User: The target is the Myxococcia flagellar basal body rod protein FlgB: MKLFGHTLRVLEIGLDSRLRRHEILSGNVANADTPGYRGRDLDVRRATIRRVIDEAATASGETGVRVPGTPEDDVYEVDAPAGLDGNTVDIDRTMAGLAQNGLEYSALAKSIRKKLALLRYVVTDGQG

The starting nanobody, numbered sequentially like the target, is: QVKLEESGGGLVQAGGSLRLSCAASERTFHNYLVAWFRQAPGAEREFVAVIRWDGPRTYYADSVKGRFTISRDNAKVTVYLQMNNLKREDTAVYFCAVIPPGGPIIYPAELFYWGQGTQVTVSS

Co-folded model of the target and the binder:
């Protein structure tokens, strides 16, 4: 079922992007007292869209549609004032981001589980 | 799977104190962050305090600095929030949260584990 398979892949890419963001934001917390450290975040939507488009292009052959730049460009320094030590980590923003990202990860994981259960039902003709 | 149980909430007069506890089902929190969040009626859940499990470092929301202290007891697998000089604005459901470190090879079941919450009500 190519439609279900494509949908599952999009959800998995979304999950991977949230895991990557989690690592970045956790790094901000770990370095909240590190002099000169620049807080970072991931543009999750752009990173997800990039992978979806790139994978679709590979599967169907060439296409002219691409997300500009590279996957590293989806990580950006947060535009925030530096403290006296040059550190830009905003702990309130970072913790809010971790909480939001965790909620989105949970929702995607649940959607993947639901799609897999439906696929199993279709393949087994409702037998279980 | 981490399961969390908050306790210690209740009704307290303004200026009073409460101590919240968050007991976890796992024995260790190697490289985990443990945090308290709160949610007032009709508001979004907001950050209160966080402690790094493997060190003494703590961070607080501006609204609670100097009044709240987060601490831990590794032997009891428990994190505490000591809340002093409570104000009406502190009335909320308080949630304990455990945030695993980024893992290199295994998807955790969740990236943010929440407790069920404990109500804190500050009366005038």
């Amino acid at each position: 079922m190519k439609l279900f398979g494509h949908t599952l892949r999009v959800l998995e890419i979304g999950l991977d992007s949230r895991l990557r963001r989690h690592e970045i934001l956790s790094g901000n917390v770990a370095n909240a007292d590190t002099p000169g450290y620049r807080g970072r975040d991931l543009d999750v939507r752009r990173a997800t869209i990039r992978r979806v488009i790139d994978e679709a292009a590979t599967a169907s052959g060439e296409t002219g549609v691409r997300v500009p730049g590279t996957p590293e460009d989806d990580v950006y320094e947060v535009d925030a004032p530096a403290g006296l030590d040059g550190n830009t980590v905003d702990i309130d923003r970072t913790m809010a981001g971790l909480a939001q990202n965790g909620l989105e990860y949970s929702a995607l994981a649940k959607s993947i589980r639901k799609k897999l259960a439906l696929l199993r039902y279709v393949v087994t003709d409702g037998q279980g | 799977q981490v399961k969390l149980e908050e306790s210690g909430g209740g009704l307290v007069q303004a200026g009073g104190s409460l101590r919240l506890s968050c007991a976890a089902s796992e024995r260790t929190f190697h490289n985990y962050l443990v945090a308290w969040f709160r949610q007032a009626p009709g508001a979004e859940r907001e950050f209160v305090a966080v402690i790094r499990w493997d060190g003494p470092r703590t961070y607080y929301a501006d609204s609670v600095k100097g009044r709240f202290t987060i601490s831990r007891d590794n032997a009891k697998v428990t994190v505490y929030l000591q809340m002093n000089n409570l104000k009406r604005e502190d009335t909320a459901v308080y949630f304990c949260a455990v945030i695993p470190p980024g893992g290199p090879i295994i998807y955790p079941a969740e990236l943010f584990y929440w407790g069920q919450g404990t109500q804190v009500t500050v009366s005038s």

Advisor: All structures and outcomes here are computed predictions, not laboratory measurements.

User: What does L33W/V34A/R57K do? Binder L33 rests on target V29, V34 has no steady contact, and R57 forms a salt bridge with target D33.

Advisor: It comes out far ahead in the prediction and becomes the parent. W33 covers target V29 and A30, while K57 keeps the salt bridge and hydrogen-bonds to A30's backbone. A34 makes no steady contact. The broader ring and extra bond plausibly help, though neither is isolated.

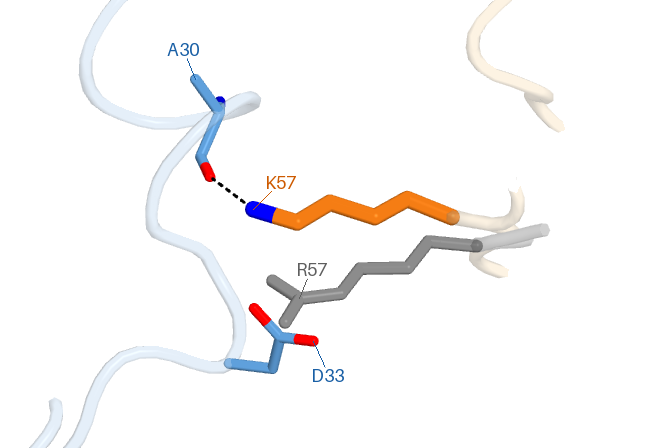
R57K beside target A30 and D33, with the old side chain gray, the new orange and the target blue. Throughout, dashed lines are the polar contacts of just the one model drawn; some don't hold up in repeat predictions, and the text doesn't count them.

User: And I99R/P104L/Y107L? Binder I99 grazes target H22 and M95, P104 grazes L19 and E23, and Y107 lies against L15 and D16, hydrogen-bonding to D16.

Advisor: The design falls far behind, with no reliable predicted placement. Arginine near the nonpolar target M95, or losing a loop-stiffening proline, may be responsible.

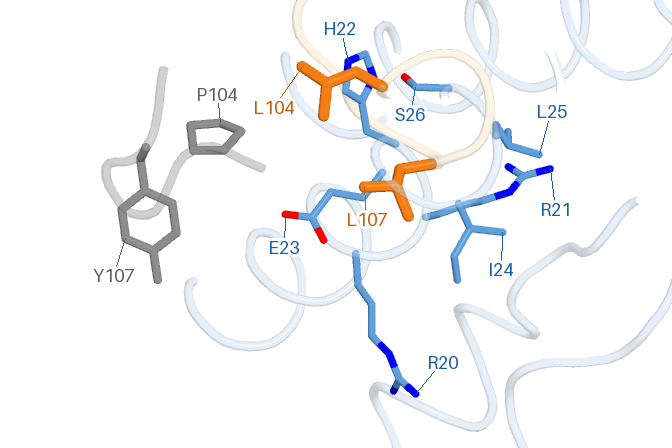
Y107L and P104L overlaid on the parent's pose, with target R20 through S26.

User: What about V50Y/P101H? Binder V50 sits against target M95, and P101 brushes H22.

Advisor: It comes out far behind in the prediction. Y50 reaches target V29, I91 and M95 and bonds to V29's backbone, but H101 has no steady partner, and binder Y59 stops packing against target D33. The larger ring may crowd its neighbors.

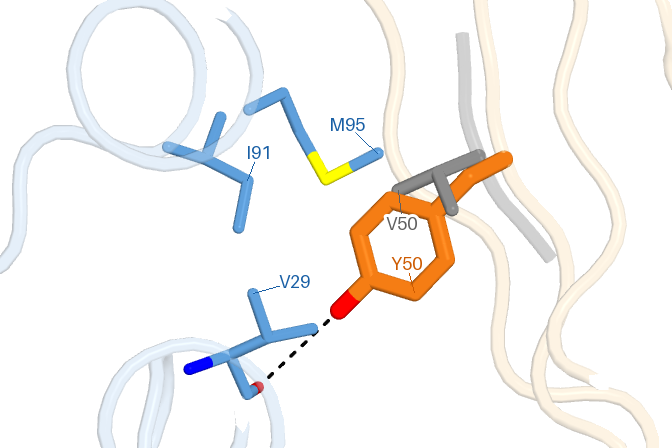
V50Y with target V29, I91 and M95.

User: Next is Y59F/P108W. Binder Y59 touches target A32, D33 and I91 and hydrogen-bonds to D33, while P108's backbone bonds to target Y105.

Advisor: The prediction puts it far behind, in a different pose. F59 now meets target D92, R93 and A96, and W108 meets M95, L98 and A99. Losing the hydroxyl or adding bulk could each unseat the original arrangement.

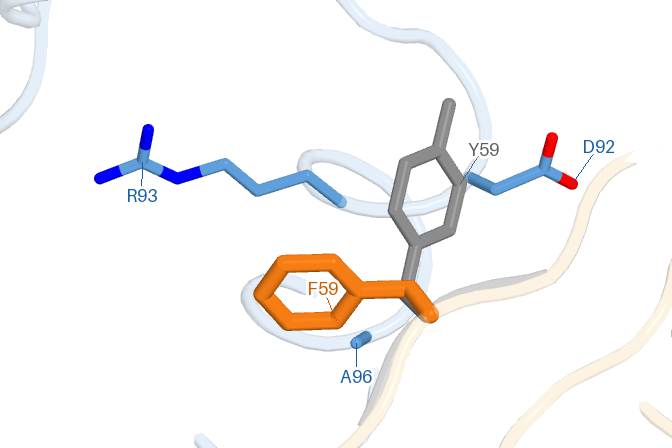
Y59F with target D92, R93 and A96, the parent overlaid on the new pose.

User: How does W33F/L111T fare? Binder W33 covers target V29 and A30, and L111 nestles against L19, H22 and Y105.

Advisor: Far behind, and the predicted docking is uncertain. Both side chains shrink and threonine adds polarity, probably weakening two nonpolar contacts.

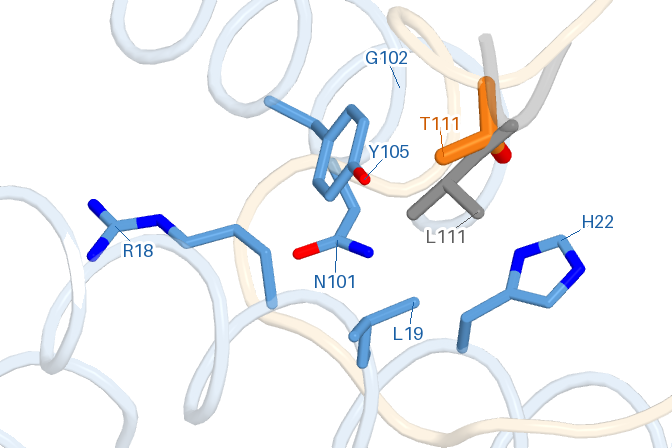
L111T overlaid on the parent's pose, near target L19, H22 and Y105.

User: And Y59T/A109I? Binder Y59 bonds to target D33, and binder A109 skims target Y105.

Advisor: This one lands far behind in the prediction, without a dependable pose. Threonine is probably too short to replace tyrosine, though isoleucine's bulk may also matter.

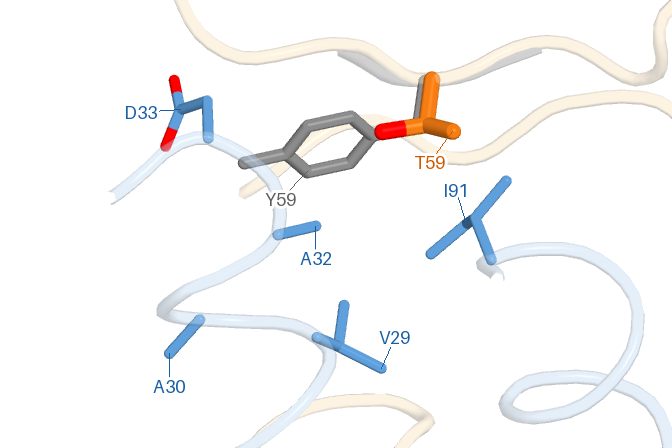
Y59T overlaid on the parent's pose, near target A32, D33 and I91.

User: What of G103N/P108G? These binder backbones hydrogen-bond to target E23 and Y105, respectively.

Advisor: It comes out about level in the prediction, so the parent stays. N103 only brushes target E23, G108 has no steady contact, and binder W33 and Y107 lose target A30 and D16, respectively. The two backbone bonds appear dispensable.

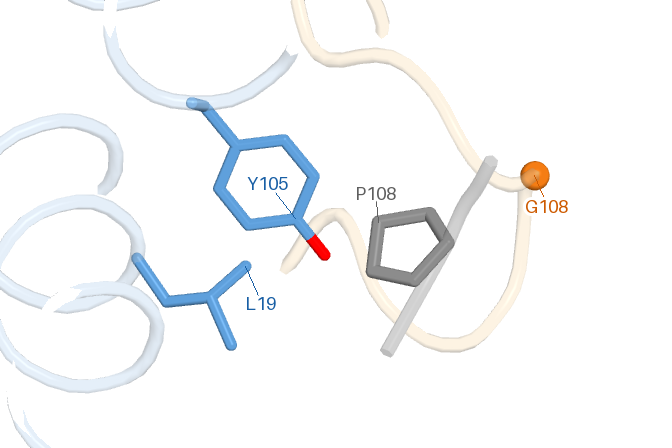
P108G with target L19 and Y105.

User: Consider K57I/Y59M/P100S. Binder K57 and Y59 both engage target D33, K57 also bonds to A30, and P100's backbone bonds to H22.

Advisor: It trails far behind, with no trustworthy predicted pose. Neither isoleucine nor methionine can replace the polar bonds to target D33, a likely cost.

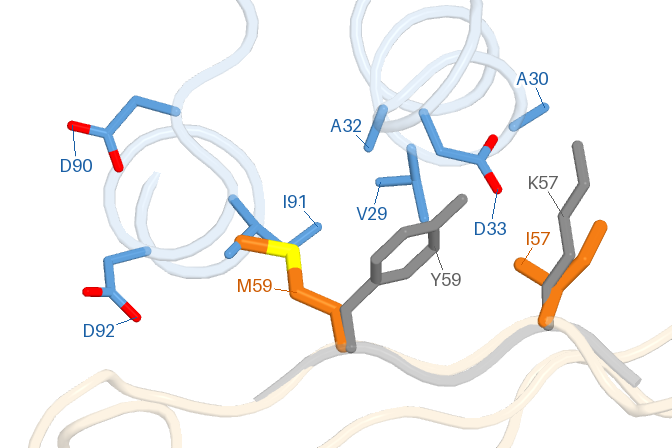
Y59M and K57I overlaid on the parent's pose, near target A30, D33 and I91.

User: What happens with G103E/Y107L? Binder G103's backbone bonds to target E23, and Y107 contacts L15 and D16.

Advisor: The prediction leaves it far behind and cannot place it reliably. Since asparagine is tolerated at binder 103, repulsion between the new glutamate and target E23 is plausible.

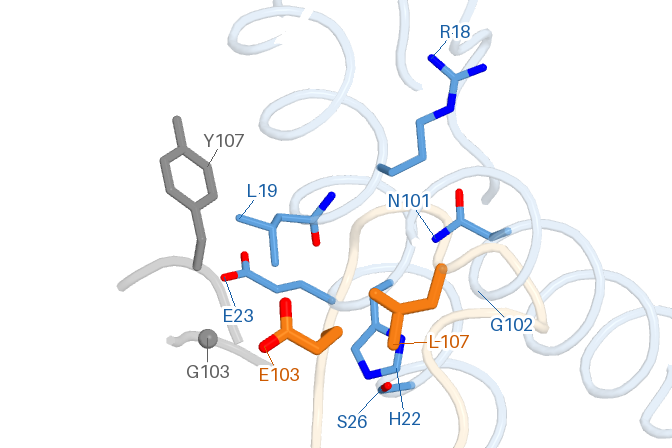
Y107L and G103E overlaid on the parent's pose, near target L19, H22 and E23.

User: And V50T/P101E/G102R? Binder V50 touches target M95, P101 grazes H22, and G102 grazes H22, E23 and S26.

Advisor: It comes out far behind, its predicted position unresolved. A hydroxyl beside target M95 and two new charges in the CDR3 loop could each interfere.

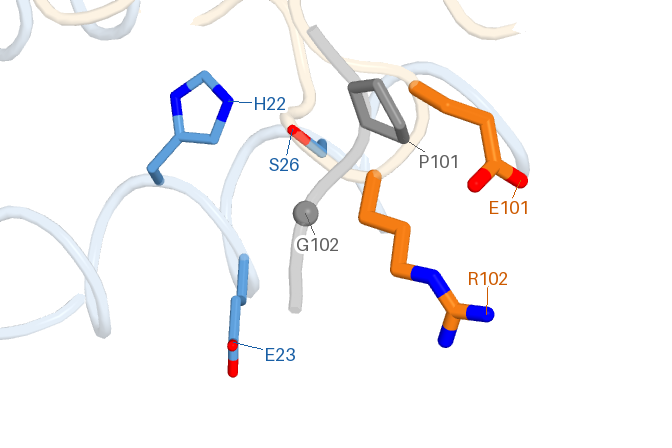
G102R and P101E overlaid on the parent's pose, near target H22, E23 and S26.

User: How about G102V/Y107L/E110P? Binder G102 lies near target H22, E23 and S26, Y107 bonds to D16, and E110 hydrogen-bonds to S106.

Advisor: The prediction has it roughly even, and the parent stays. V102 brushes target H22 and E23, L107 brushes L19 and Y105, and P110 has no steady contact. Y107L is tolerable here, suggesting that its companion mutations contribute to the earlier setbacks.

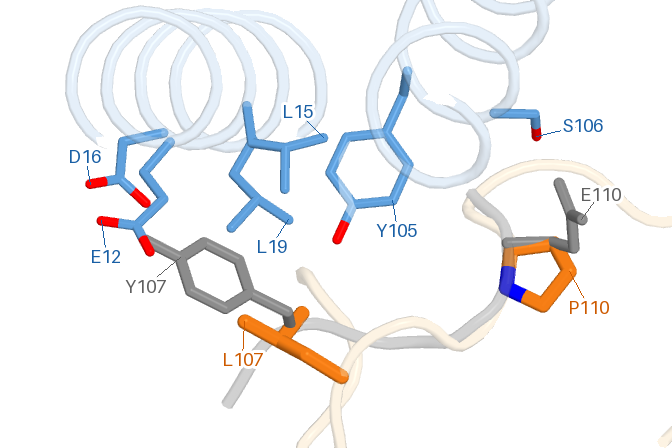
Y107L and E110P with target L15, D16, Y105 and S106.

User: What does P108S/E110G do? Binder P108's backbone bonds to target Y105, and E110 bonds to S106.

Advisor: It comes out ahead in the prediction and becomes the parent. S108 only grazes target R113, and G110 grazes Y105 and S106. However, binder I105 now packs against target L15 and D16, while Y107 trades its D16 bond for E12 and reaches I112. A more flexible loop may let these neighbors settle better.

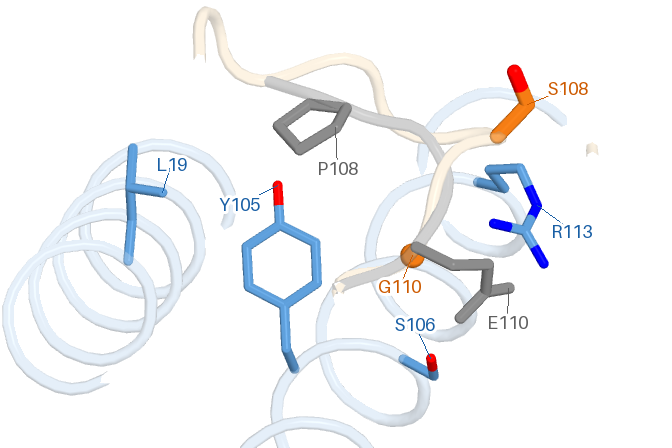
E110G and P108S with target L19, Y105, S106 and R113.

User: Then Y107W/L111P? Binder Y107 now touches target E12, L15, I112, R113 and L116, hydrogen-bonding to E12 and, through backbone, R113. L111 meets L19, H22 and Y105.

Advisor: It drops far behind, and no convincing pose is predicted. Tryptophan lacks tyrosine's hydroxyl, and proline may distort the loop while removing leucine's packing.

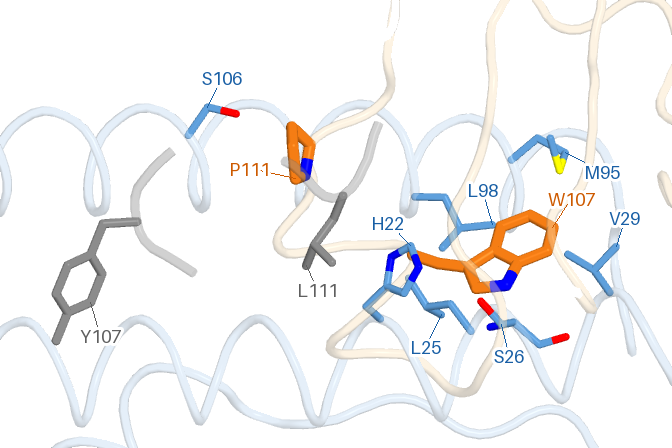
Y107W and L111P overlaid on the parent's pose, with target residues including H22, M95 and L98.

User: And V50Q/Y107H/G110D? Binder V50 touches target M95, Y107 spans E12 to L116, and G110 skims Y105 and S106.

Advisor: Far behind in the prediction, with its placement uncertain. More polar side chains at binder 50 and 107 probably suit their largely nonpolar partners poorly.

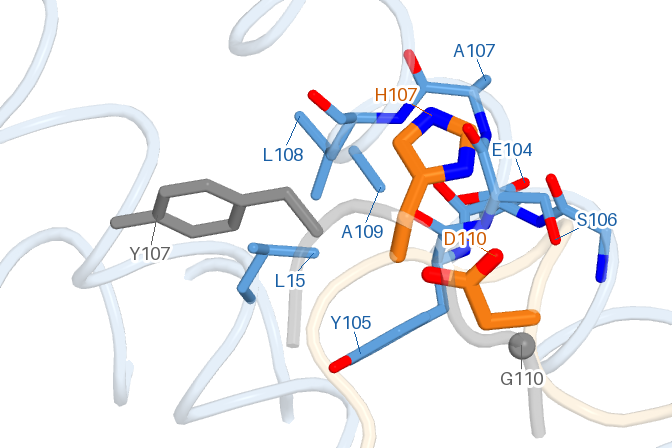
Y107H and G110D overlaid on the parent's pose, near target L15, Y105 and S106.

User: What about I105V/Y107G? Binder I105 rests on target L15 and D16, and Y107 on the patch around I112.

Advisor: The design comes out behind in the prediction. Neither new residue holds a steady contact, likely for lack of reach, and binder K57 and Y59 lose their bonds to the target backbone.

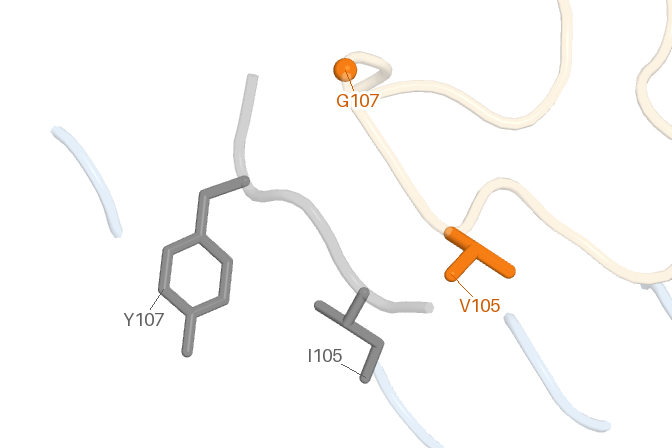
Y107G and I105V, the parent overlaid on the new pose, with no target residue near enough to draw.

User: How does I105L/A109S/F112M do? Binder I105 touches target L15 and D16, A109 grazes Y105, and F112 lies against L98 and A99.

Advisor: The prediction places it far behind. M112 keeps both partners, but L105 and S109 have none, and binder K57 and Y59 again lose their bonds to the target backbone. Isoleucine's shape may matter, though no mutation is isolated.

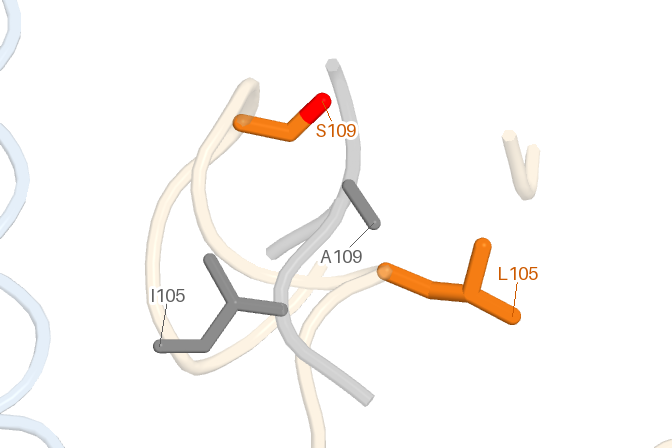
I105L and A109S, the parent overlaid on the new pose, with no target residue near enough to draw.

User: And G103L/L111F? Binder G103 brushes target L19 and E23, while L111 sits against L19, H22 and Y105.

Advisor: It comes out far behind in the prediction. F111 adds target R18, but L103 finds no steady partner and binder I105 loses target L15 and D16. The added bulk may displace the loop.

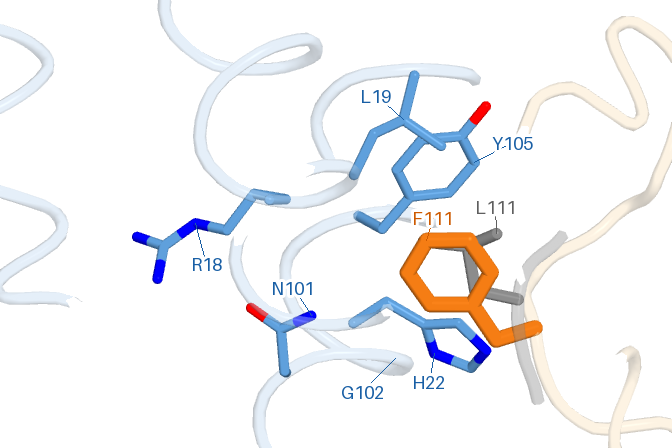
L111F with target R18, L19, H22 and Y105.

User: What about I106L/L111F? Binder I106 skims target Y105, and L111 touches L19, H22 and Y105.

Advisor: This design ends up far behind in the prediction. L106 reaches target L19 and H22, and F111 adds R18 and G102, yet binder I105 loses its packing and Y107 its bond to target E12. Both F111 designs dislodge binder I105, suggesting the ring is too large.

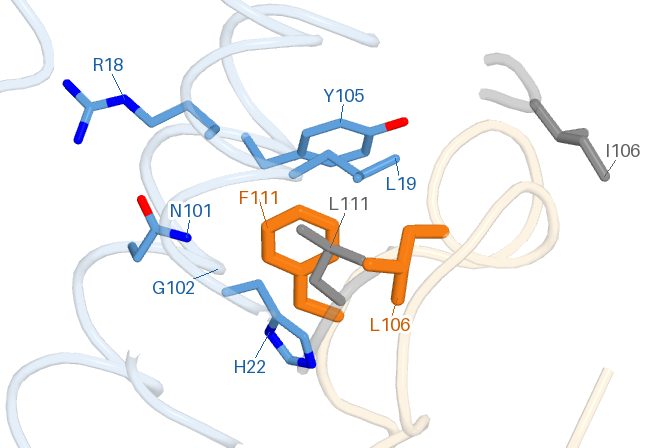
L111F and I106L with target R18, L19, H22 and Y105.

User: Which design is best overall?

Advisor: L33W/V34A/R57K/P108S/E110G comes out far ahead of the start, with a confidently predicted interface: QVKLEESGGGLVQAGGSLRLSCAASERTFHNYWAAWFRQAPGAEREFVAVIRWDGPKTYYADSVKGRFTISRDNAKVTVYLQMNNLKREDTAVYFCAVIPPGGPIIYSAGLFYWGQGTQVTVSS

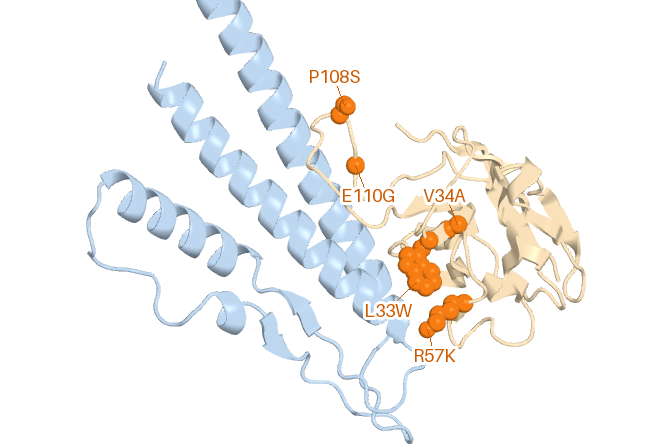
The final complex, target pale blue and binder pale orange, with mutated side chains as orange spheres.

User: What does this target want from a binder?

Advisor: The predictions favor nonpolar packing along its helices, edged with polar bonds. Binder W33 covers target V29 and A30, while positively charged K57 and Y59's hydroxyl hold target D33. Binder F37, F47, V50, F112 and W114 supply hydrophobic cover for target I91, M95, L98 and A99.

In CDR3, they favor leucine at 111 against target L19, H22 and Y105, and a backbone bond from P100 to target H22. Small residues at binder 108 and 110 seem to let I105 reach target L15 and D16, and Y107 reach E12 and I112.

The changes to avoid, judging only from combined mutations, are replacing binder Y59 or L111, making position 50 bulky or polar, and putting negative charge beside target E23.